# A nanobody against the toxin RelE

The target was RelE from Cytophagales, the toxin of an addiction module, or toxin–antitoxin pair. The site was a largely helical surface that mixed hydrophobic side chains with charged ones, and the binder was a 121-residue nanobody.

Target sequence: MAKEVRWTKVSIVDRFDIYNYWIERTKSEEFSIKLDLLFVQAASLISDFPEIGMESEVPGIRIKIVKNYKIFYLNNEDNIQILRVWDAKQDPKRLIF

Starting nanobody: DVQLQESGGGSVQAGGSLTLSCTASGLVGSIYSMGWYRQAPGKERELIATIAGGGLIIYKDSVQGRFIITRDNTGDNTKSTVTLQMNRLKPEDTAVYYCNTWLVKTKEFTWGQGTRVTVSS

Co-folded model of the target and the binder:
């Protein structure tokens, strides 16, 4: 049975920012929708295979790559917690959990 | 495929409120997002608000804080309804408002026929 996926408030803000960024850049919602669906599908895949992401430098936090983005997550006992959806080109020192 | 039925348009004075409703029926399990666009005369259709999967809600900046989008999937799973509560309306909100859905299965938007909103000063 797949674990529940829980998006933190910060990770939802990450998705919001990415969605709006691509609306502004492409002048259309279409790319944003397709990209956001990939994030949601990746979260679903993680719930089926919690060890699929690589280990990060922070113990317990794993990373799943989706396009140019990193999905940071925790594999908790009863859920998968999505911590961040992070643009890989951003300064990693600004990444806060 | 889905079929969309819109309602709630009309005329109101500036400062007033209207609620738009859009009910999708048919292949509603394939809906990833439901939302509202508008088109004023001589302008391009623009996104006003959308609800996407996993709790993501998007608003155009000029309506943020005035408009509230909600989605209700209650009932028999054969219908999904999105509602746009429009408050503190301004003459520049005058437009034809279109409900739309984006379907995972077809990867295409489906559009409603539109409902007119007129805000007089």
């Amino acid at each position: 049975m797949a674990k529940e996926v829980r998006w933190t408030k910060v990770s939802i803000v990450d998705r919001f920012d990415i969605y709006n960024y691509w609306i502004e850049r492409t002048k259309s919602e279409e790319f944003s929708i397709k990209l956001d669906l990939l994030f949601v599908q990746a979260a679903s895949l993680i719930s089926d295979f919690p060890e699929i992401g690589m280990e990060s430098e922070v113990p317990g936090i794993r990373i799943k790559i989706v396009k140019n983005y990193k999905i940071f997550y925790l594999n908790n006992e009863d859920n998968i917690q999505i911590l961040r959806v992070w643009d890989a080109k951003q300064d990693p020192k600004r990444l806060i959990f | 495929d889905v079929q969309l039925q819109e309602s709630g348009g009309g005329s109101v004075q500036a400062g007033g409120s209207l609620t738009l409703s859009c009910t999708a029926s048919g292949l509603v399990g394939s809906i990833y997002s439901m939302g509202w666009y508008r088109q004023a005369p001589g302008k391009e259709r623009e996104l006003i608000a959308t609800i996407a999967g996993g709790g993501l809600i998007i608003y155009k900046d000029s309506v943020q804080g005035r408009f509230i989008i909600t989605r209700d999937n209650t009932g028999d799973n054969t219908k999904s309804t999105v509602t746009l509560q429009m408050n503190r309306l301004k003459p520049e909100d005058t437009a034809v408002y279109y409900c739309n859905t984006w379907l995972v299965k077809t990867k295409e938007f489906t559009w409603g026929q539109g409902t007119r909103v007129t805000v007089s000063s």

Every structure and outcome here came from computation, and none from experiment. Residues are numbered sequentially along each chain, with no antibody numbering scheme.

At the start, the binder's CDR2 loop lay against target R15, F16 and Y19, CDR1 met D36, L37 and V40, and CDR3 covered E29, I33, K34 and L37. Two framework residues, Y37 and L47, also reached target E29. Each candidate was one mutation of the working design, meaning the best design up to that point.

## The CDR2 turn and the CDR3 contact patch

We begin with G54T, in CDR2, where the glycine's backbone hydrogen-bonded to target R15. Association was predicted to be strongly disfavored relative to the working design. No reliable binding pose emerged. Glycine can adopt backbone angles that threonine resists, so the turn may have lost the shape that presented it to R15.

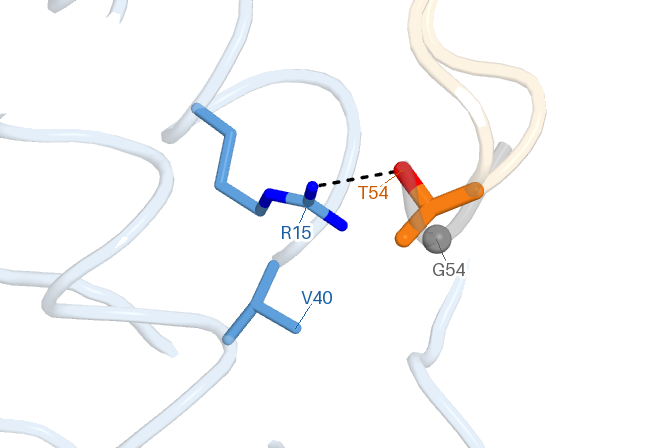
G54T near target R15 and V40, with the old side chain in gray, the new one in orange and target residues in blue. Throughout, dashed lines are the polar contacts of just the one model drawn; the text goes by what most predictions agree on, which may be fewer bonds.

W102L replaced a CDR3 tryptophan that rested on target I33, K34 and L37. This candidate was expected to bind far less tightly, and its position on the target was uncertain. Leucine is hydrophobic too, but probably lacked the broad, flat face needed to cover this patch.

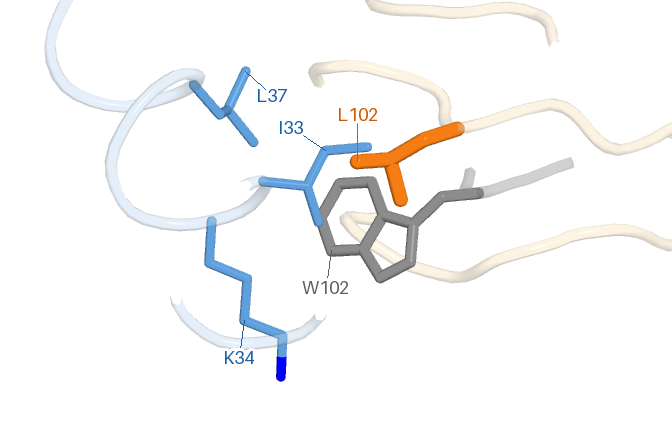
W102L with target I33, K34 and L37.

## Side chains of CDR1 and CDR2

L56I altered the CDR2 leucine that nestled against target R15, F16 and Y19. The predicted outcome was a loss of affinity. Isoleucine kept R15 and Y19 but let go of F16. Binder A52 gained contact with Y19, while binder Y32 lost both V40 and its hydrogen bond to the D36 backbone. Moving the side chain's branch point apparently shifted the fit of both loops.

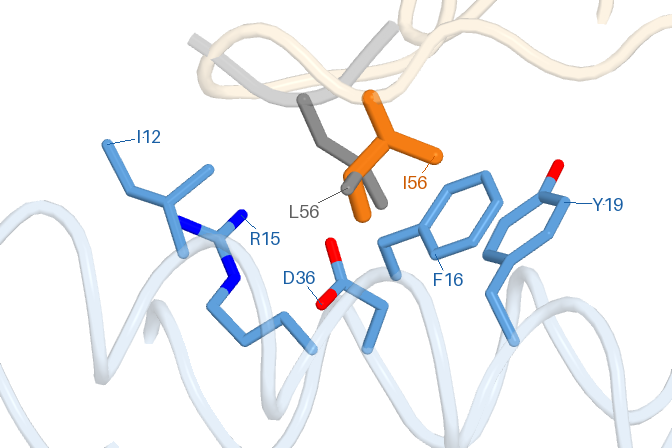
L56I among target R15, F16, Y19 and D36.

L56Y offered those same three target residues an aromatic ring in place of leucine. The prediction went heavily against association, and no convincing complex formed. Tyrosine was plausibly too long and rigid for the space.

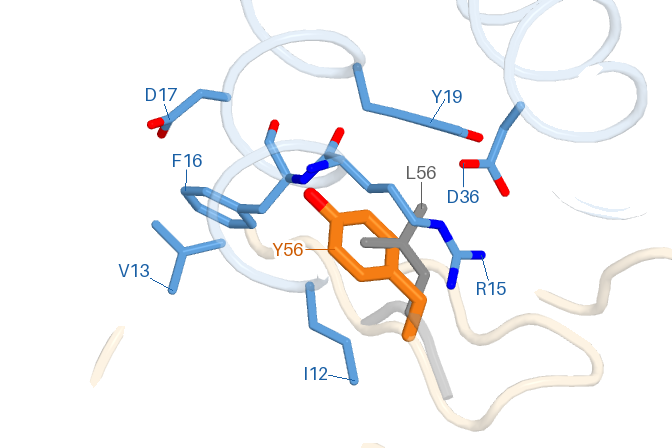
L56Y laid onto the earlier design's pose, near target R15, F16, Y19 and D36.

S33L enlarged a CDR1 serine that only grazed target I33. Modelled binding was much weaker than for the working design, with no dependable pose. Leucine might seem a natural partner for isoleucine, but there may have been room for only a small residue.

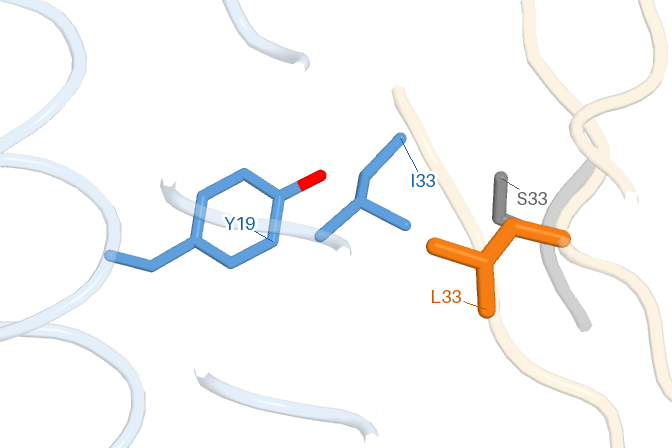
S33L laid onto the earlier design's pose, beside target Y19 and I33.

L56H returned to the leucine against target R15, F16 and Y19. A large loss of affinity was predicted, and the binder found no clear seat. A polar ring was probably a poor substitute for an aliphatic side chain in this mostly nonpolar nook.

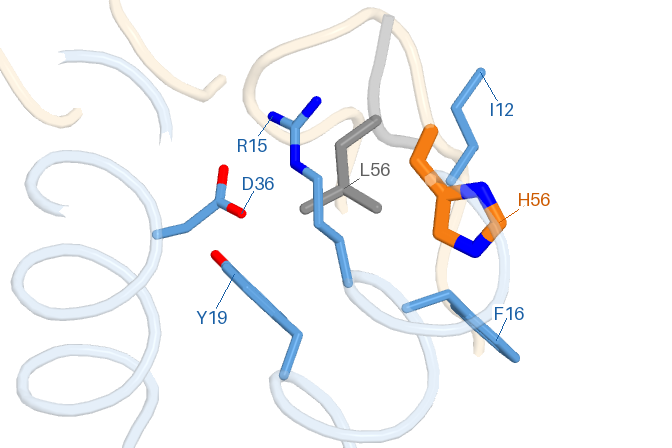
L56H with target R15, F16, Y19 and D36.

G54S put a small side chain on the glycine whose backbone bonded to target R15. Association was computed to be less favorable. Serine merely brushed R15, and neighboring G53 lost its own hydrogen bond to that arginine. Elsewhere, binder Y32 gave up V40 and bonded to the L37 backbone, and binder F109 reached E30. Serine cost less than threonine, consistent with a turn that suffered more as the side chain grew.

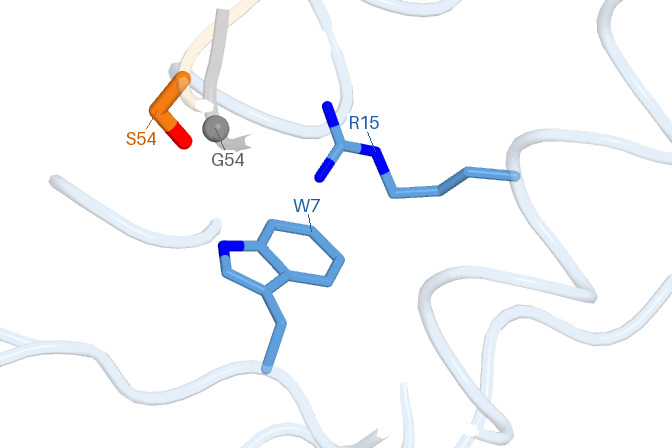
G54S with target W7 and R15.

## Around target E29 and I33

F109N exchanged a CDR3 phenylalanine, which lay across target E29 and I33, for a small amide. The candidate was predicted to bind far more weakly and could not be placed reliably. Asparagine presumably left I33 without the hydrophobic cover of the ring.

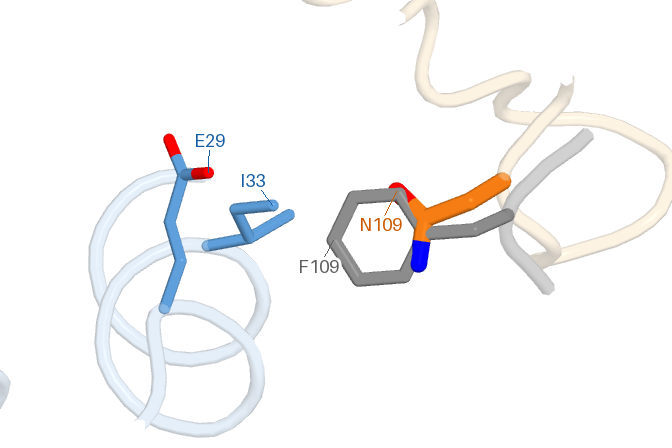
F109N beside target E29 and I33.

T50H changed a CDR2 threonine that touched target Y19 and E29 and hydrogen-bonded to the latter. The forecast was a steep drop in affinity, with no settled pose. Histidine can donate a hydrogen bond, but its ring likely could not do so from the compact space threonine occupied.

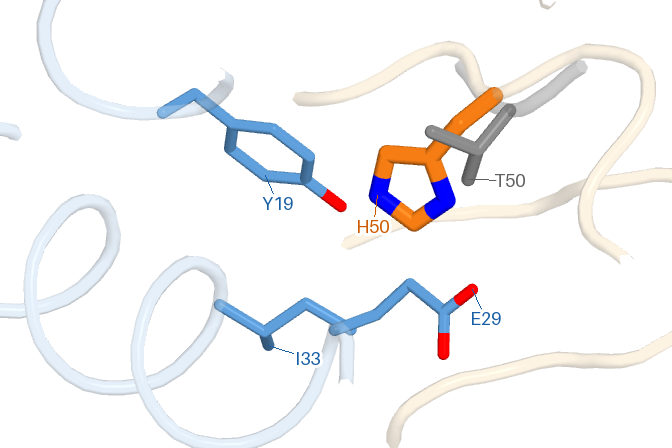
T50H with target Y19, E29 and I33.

W102G removed the side chain that covered target I33, K34 and L37. Predicted association was strongly disfavored, and no trustworthy complex appeared. Glycine would have left the patch bare and may also have loosened CDR3.

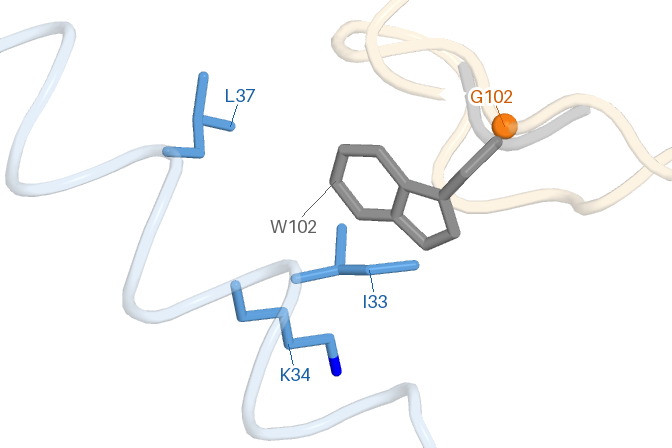
W102G laid onto the earlier design's pose, facing target I33, K34 and L37.

F109I swapped the ring on target E29 and I33 for a branched hydrophobic side chain. This variant was expected to bind less tightly. Isoleucine made no lasting contact with the target, binder W102 lost L37, and binder Y32 lost its bond to the D36 backbone. The setback was milder than with asparagine, suggesting that hydrophobicity helped but that the ring's reach mattered too.

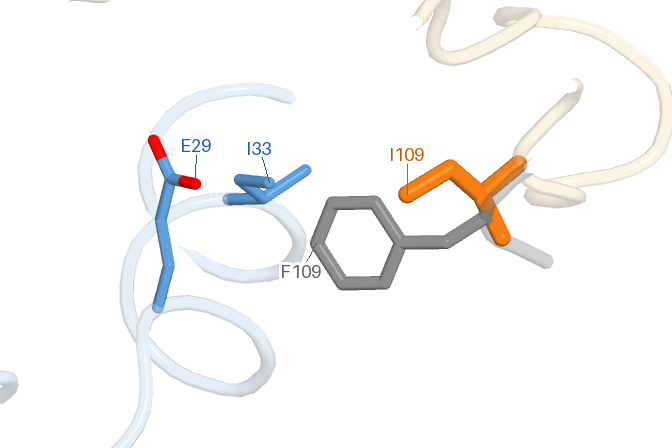
F109I beside target E29 and I33.

## The charged edge of CDR3

E108R reversed the charge of a CDR3 residue that had no persistent contact with the target. The predicted outcome was a gain of affinity, and this candidate became the working design. Arginine made no persistent contact either, so the contacts did not explain the gain. A longer-range attraction to target E29 and E30 was one possibility.

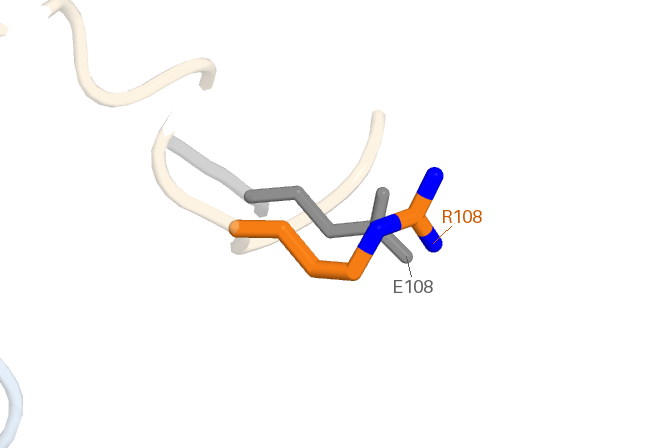
E108R, with no target residue close enough to be drawn.

K107E made the opposite reversal next door, at a lysine that just skimmed target E30 and K34. Association was predicted to be favored, so the working design now carried K107E+E108R. The glutamate held no stable contact, while binder W102 gained E30 and lost L37. Relief of repulsion from target K34, or a small shift in the loop, may have helped, though the contacts left the cause open.

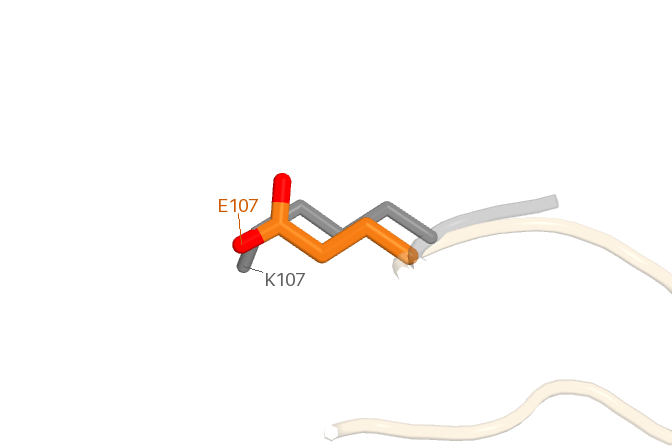
K107E, with no target residue near enough to appear.

## The core of the interface

T50E replaced the threonine that sat against target E29 and hydrogen-bonded to it. Computed binding was far weaker than for the working design, and no credible pose was found. A carboxylate would likely repel E29 and, like histidine, be bulkier than the hydroxyl-bearing side chain it replaced.

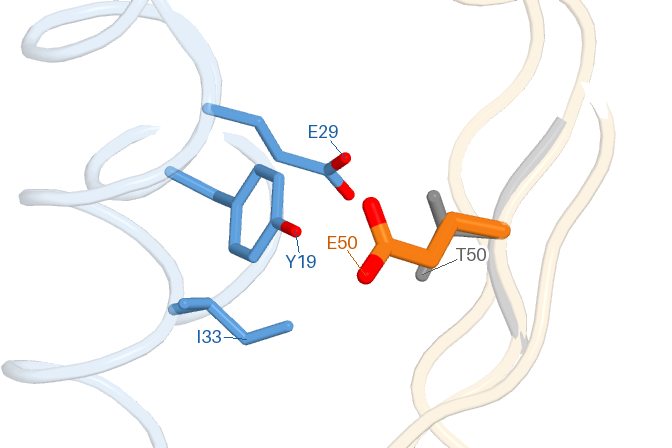
T50E laid onto the earlier design's pose, near target Y19, E29 and I33.

W102F trimmed the tryptophan, which by then contacted target E30, I33 and K34, to a single ring. A gain of affinity was predicted, and the mutation joined the working design. Phenylalanine kept I33 and K34 and dropped E30, so added contact was not the explanation. Alongside the leucine and glycine results, obtained before the charge changes, this suggested that an aromatic face mattered and that the smaller ring fitted more comfortably.

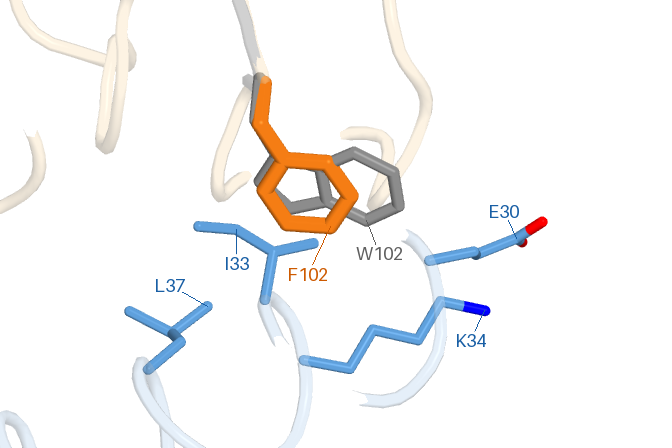
W102F with target E30, I33, K34 and L37.

L56F put a ring in place of the leucine, which now touched target D36 as well as R15, F16 and Y19. Association was modelled as much less favorable. Phenylalanine kept all of these but D36. Binder Y32 and A52 gained contact with Y19, and binder T50 with E29, but Y32 lost its packing against D36 and V40 and its bond to the D36 backbone. The ring seemed to fit only by displacing CDR1, so the new contacts came at a high price.

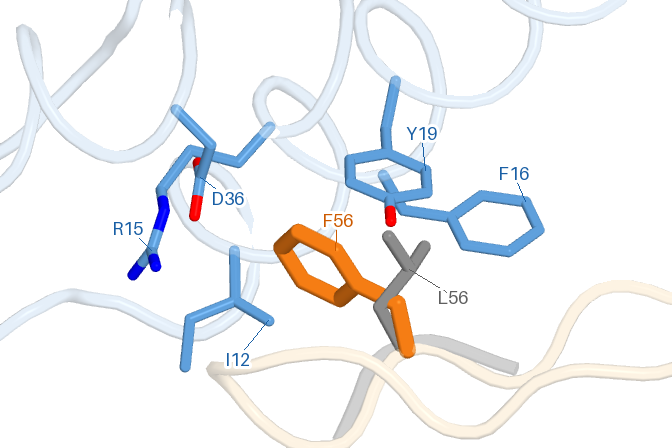
L56F, with the old binder laid onto the new pose, among target R15, F16, Y19 and D36.

A52R lengthened a CDR2 alanine that lightly touched target I33 and D36. The candidate was expected to bind far less tightly and had no well-defined pose. A salt bridge to D36 was conceivable, but arginine was probably too large for this enclosed spot.

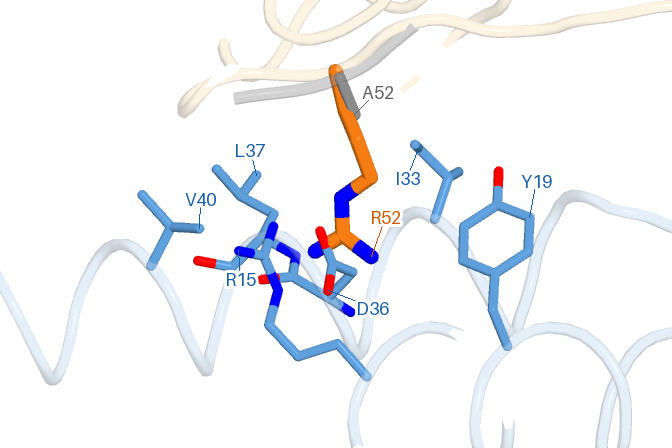
A52R laid onto the earlier design's pose, near target R15, Y19, I33 and D36.

Y32P replaced the CDR1 tyrosine that spanned target I33, D36, L37 and V40 and hydrogen-bonded to both the side chain and backbone of D36. The prediction was a severe loss of affinity, and the pose became uncertain. Proline offered neither the aromatic surface nor the hydroxyl, and may have distorted the loop.

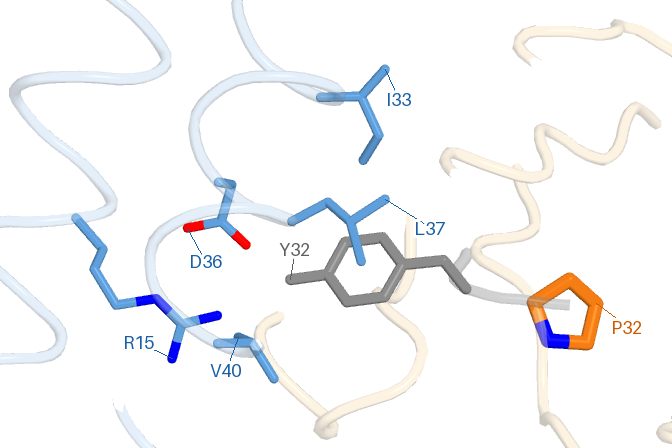
Y32P laid onto the earlier design's pose, facing target I33, D36, L37 and V40.

L56A shortened the leucine against target R15, F16, Y19 and D36 to a methyl group. Predicted association was sharply disfavored, with no reliable placement. Alanine likely left a gap where the rings had been too bulky or too polar, pointing to a need for leucine's particular size and shape.

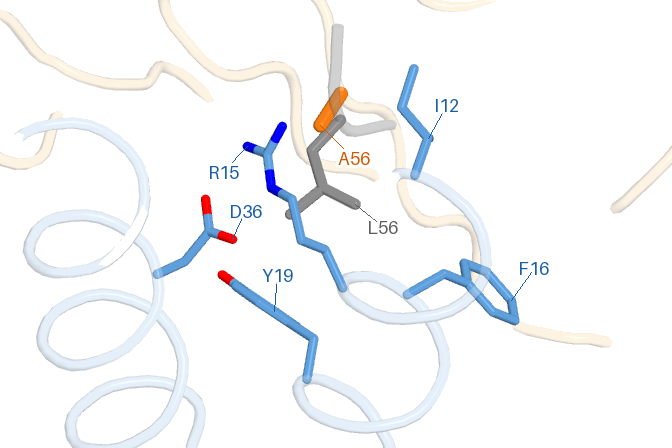
L56A laid onto the earlier design's pose, near target R15, F16, Y19 and D36.

## The whole interface

The best design overall carried W102F+K107E+E108R. It was predicted to bind far better than the starting nanobody, and its interface was modelled with confidence.

Final nanobody: DVQLQESGGGSVQAGGSLTLSCTASGLVGSIYSMGWYRQAPGKERELIATIAGGGLIIYKDSVQGRFIITRDNTGDNTKSTVTLQMNRLKPEDTAVYYCNTFLVKTERFTWGQGTRVTVSS

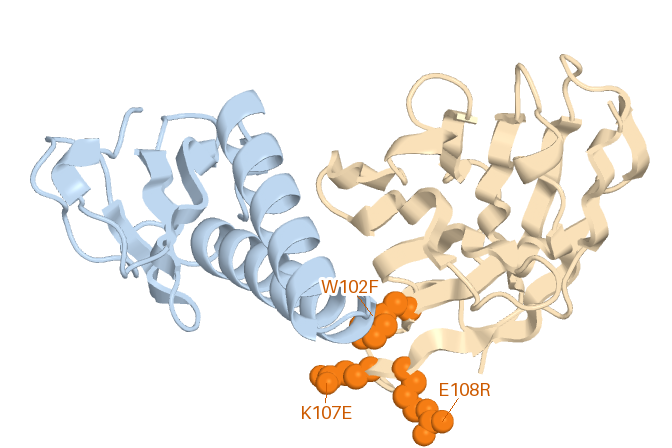
The final complex, with the target in pale blue, the binder in pale orange and side chains that differ from the start as orange spheres.

So what did this target want? Over its I33, the predictions favored aromatic cover from three binder positions: Y32, which also hydrogen-bonded to D36, and phenylalanines at 102 and 109. Against target R15, F16 and Y19, they favored leucine at binder position 56 over every replacement tried, and glycine at 54, whose backbone joined that of G53 in holding R15. At target E29, they favored the small hydrogen-bond donor T50. Binder Y37, L47, I58 and V104 also contributed contacts but were never varied.

The predictions went against bulky residues at binder positions 33, 50 and 52, an acid facing target E29, side chains at 54, and removal of the aromatic rings. At the edge of CDR3 they favored E107 and R108, although neither held a lasting contact with the target.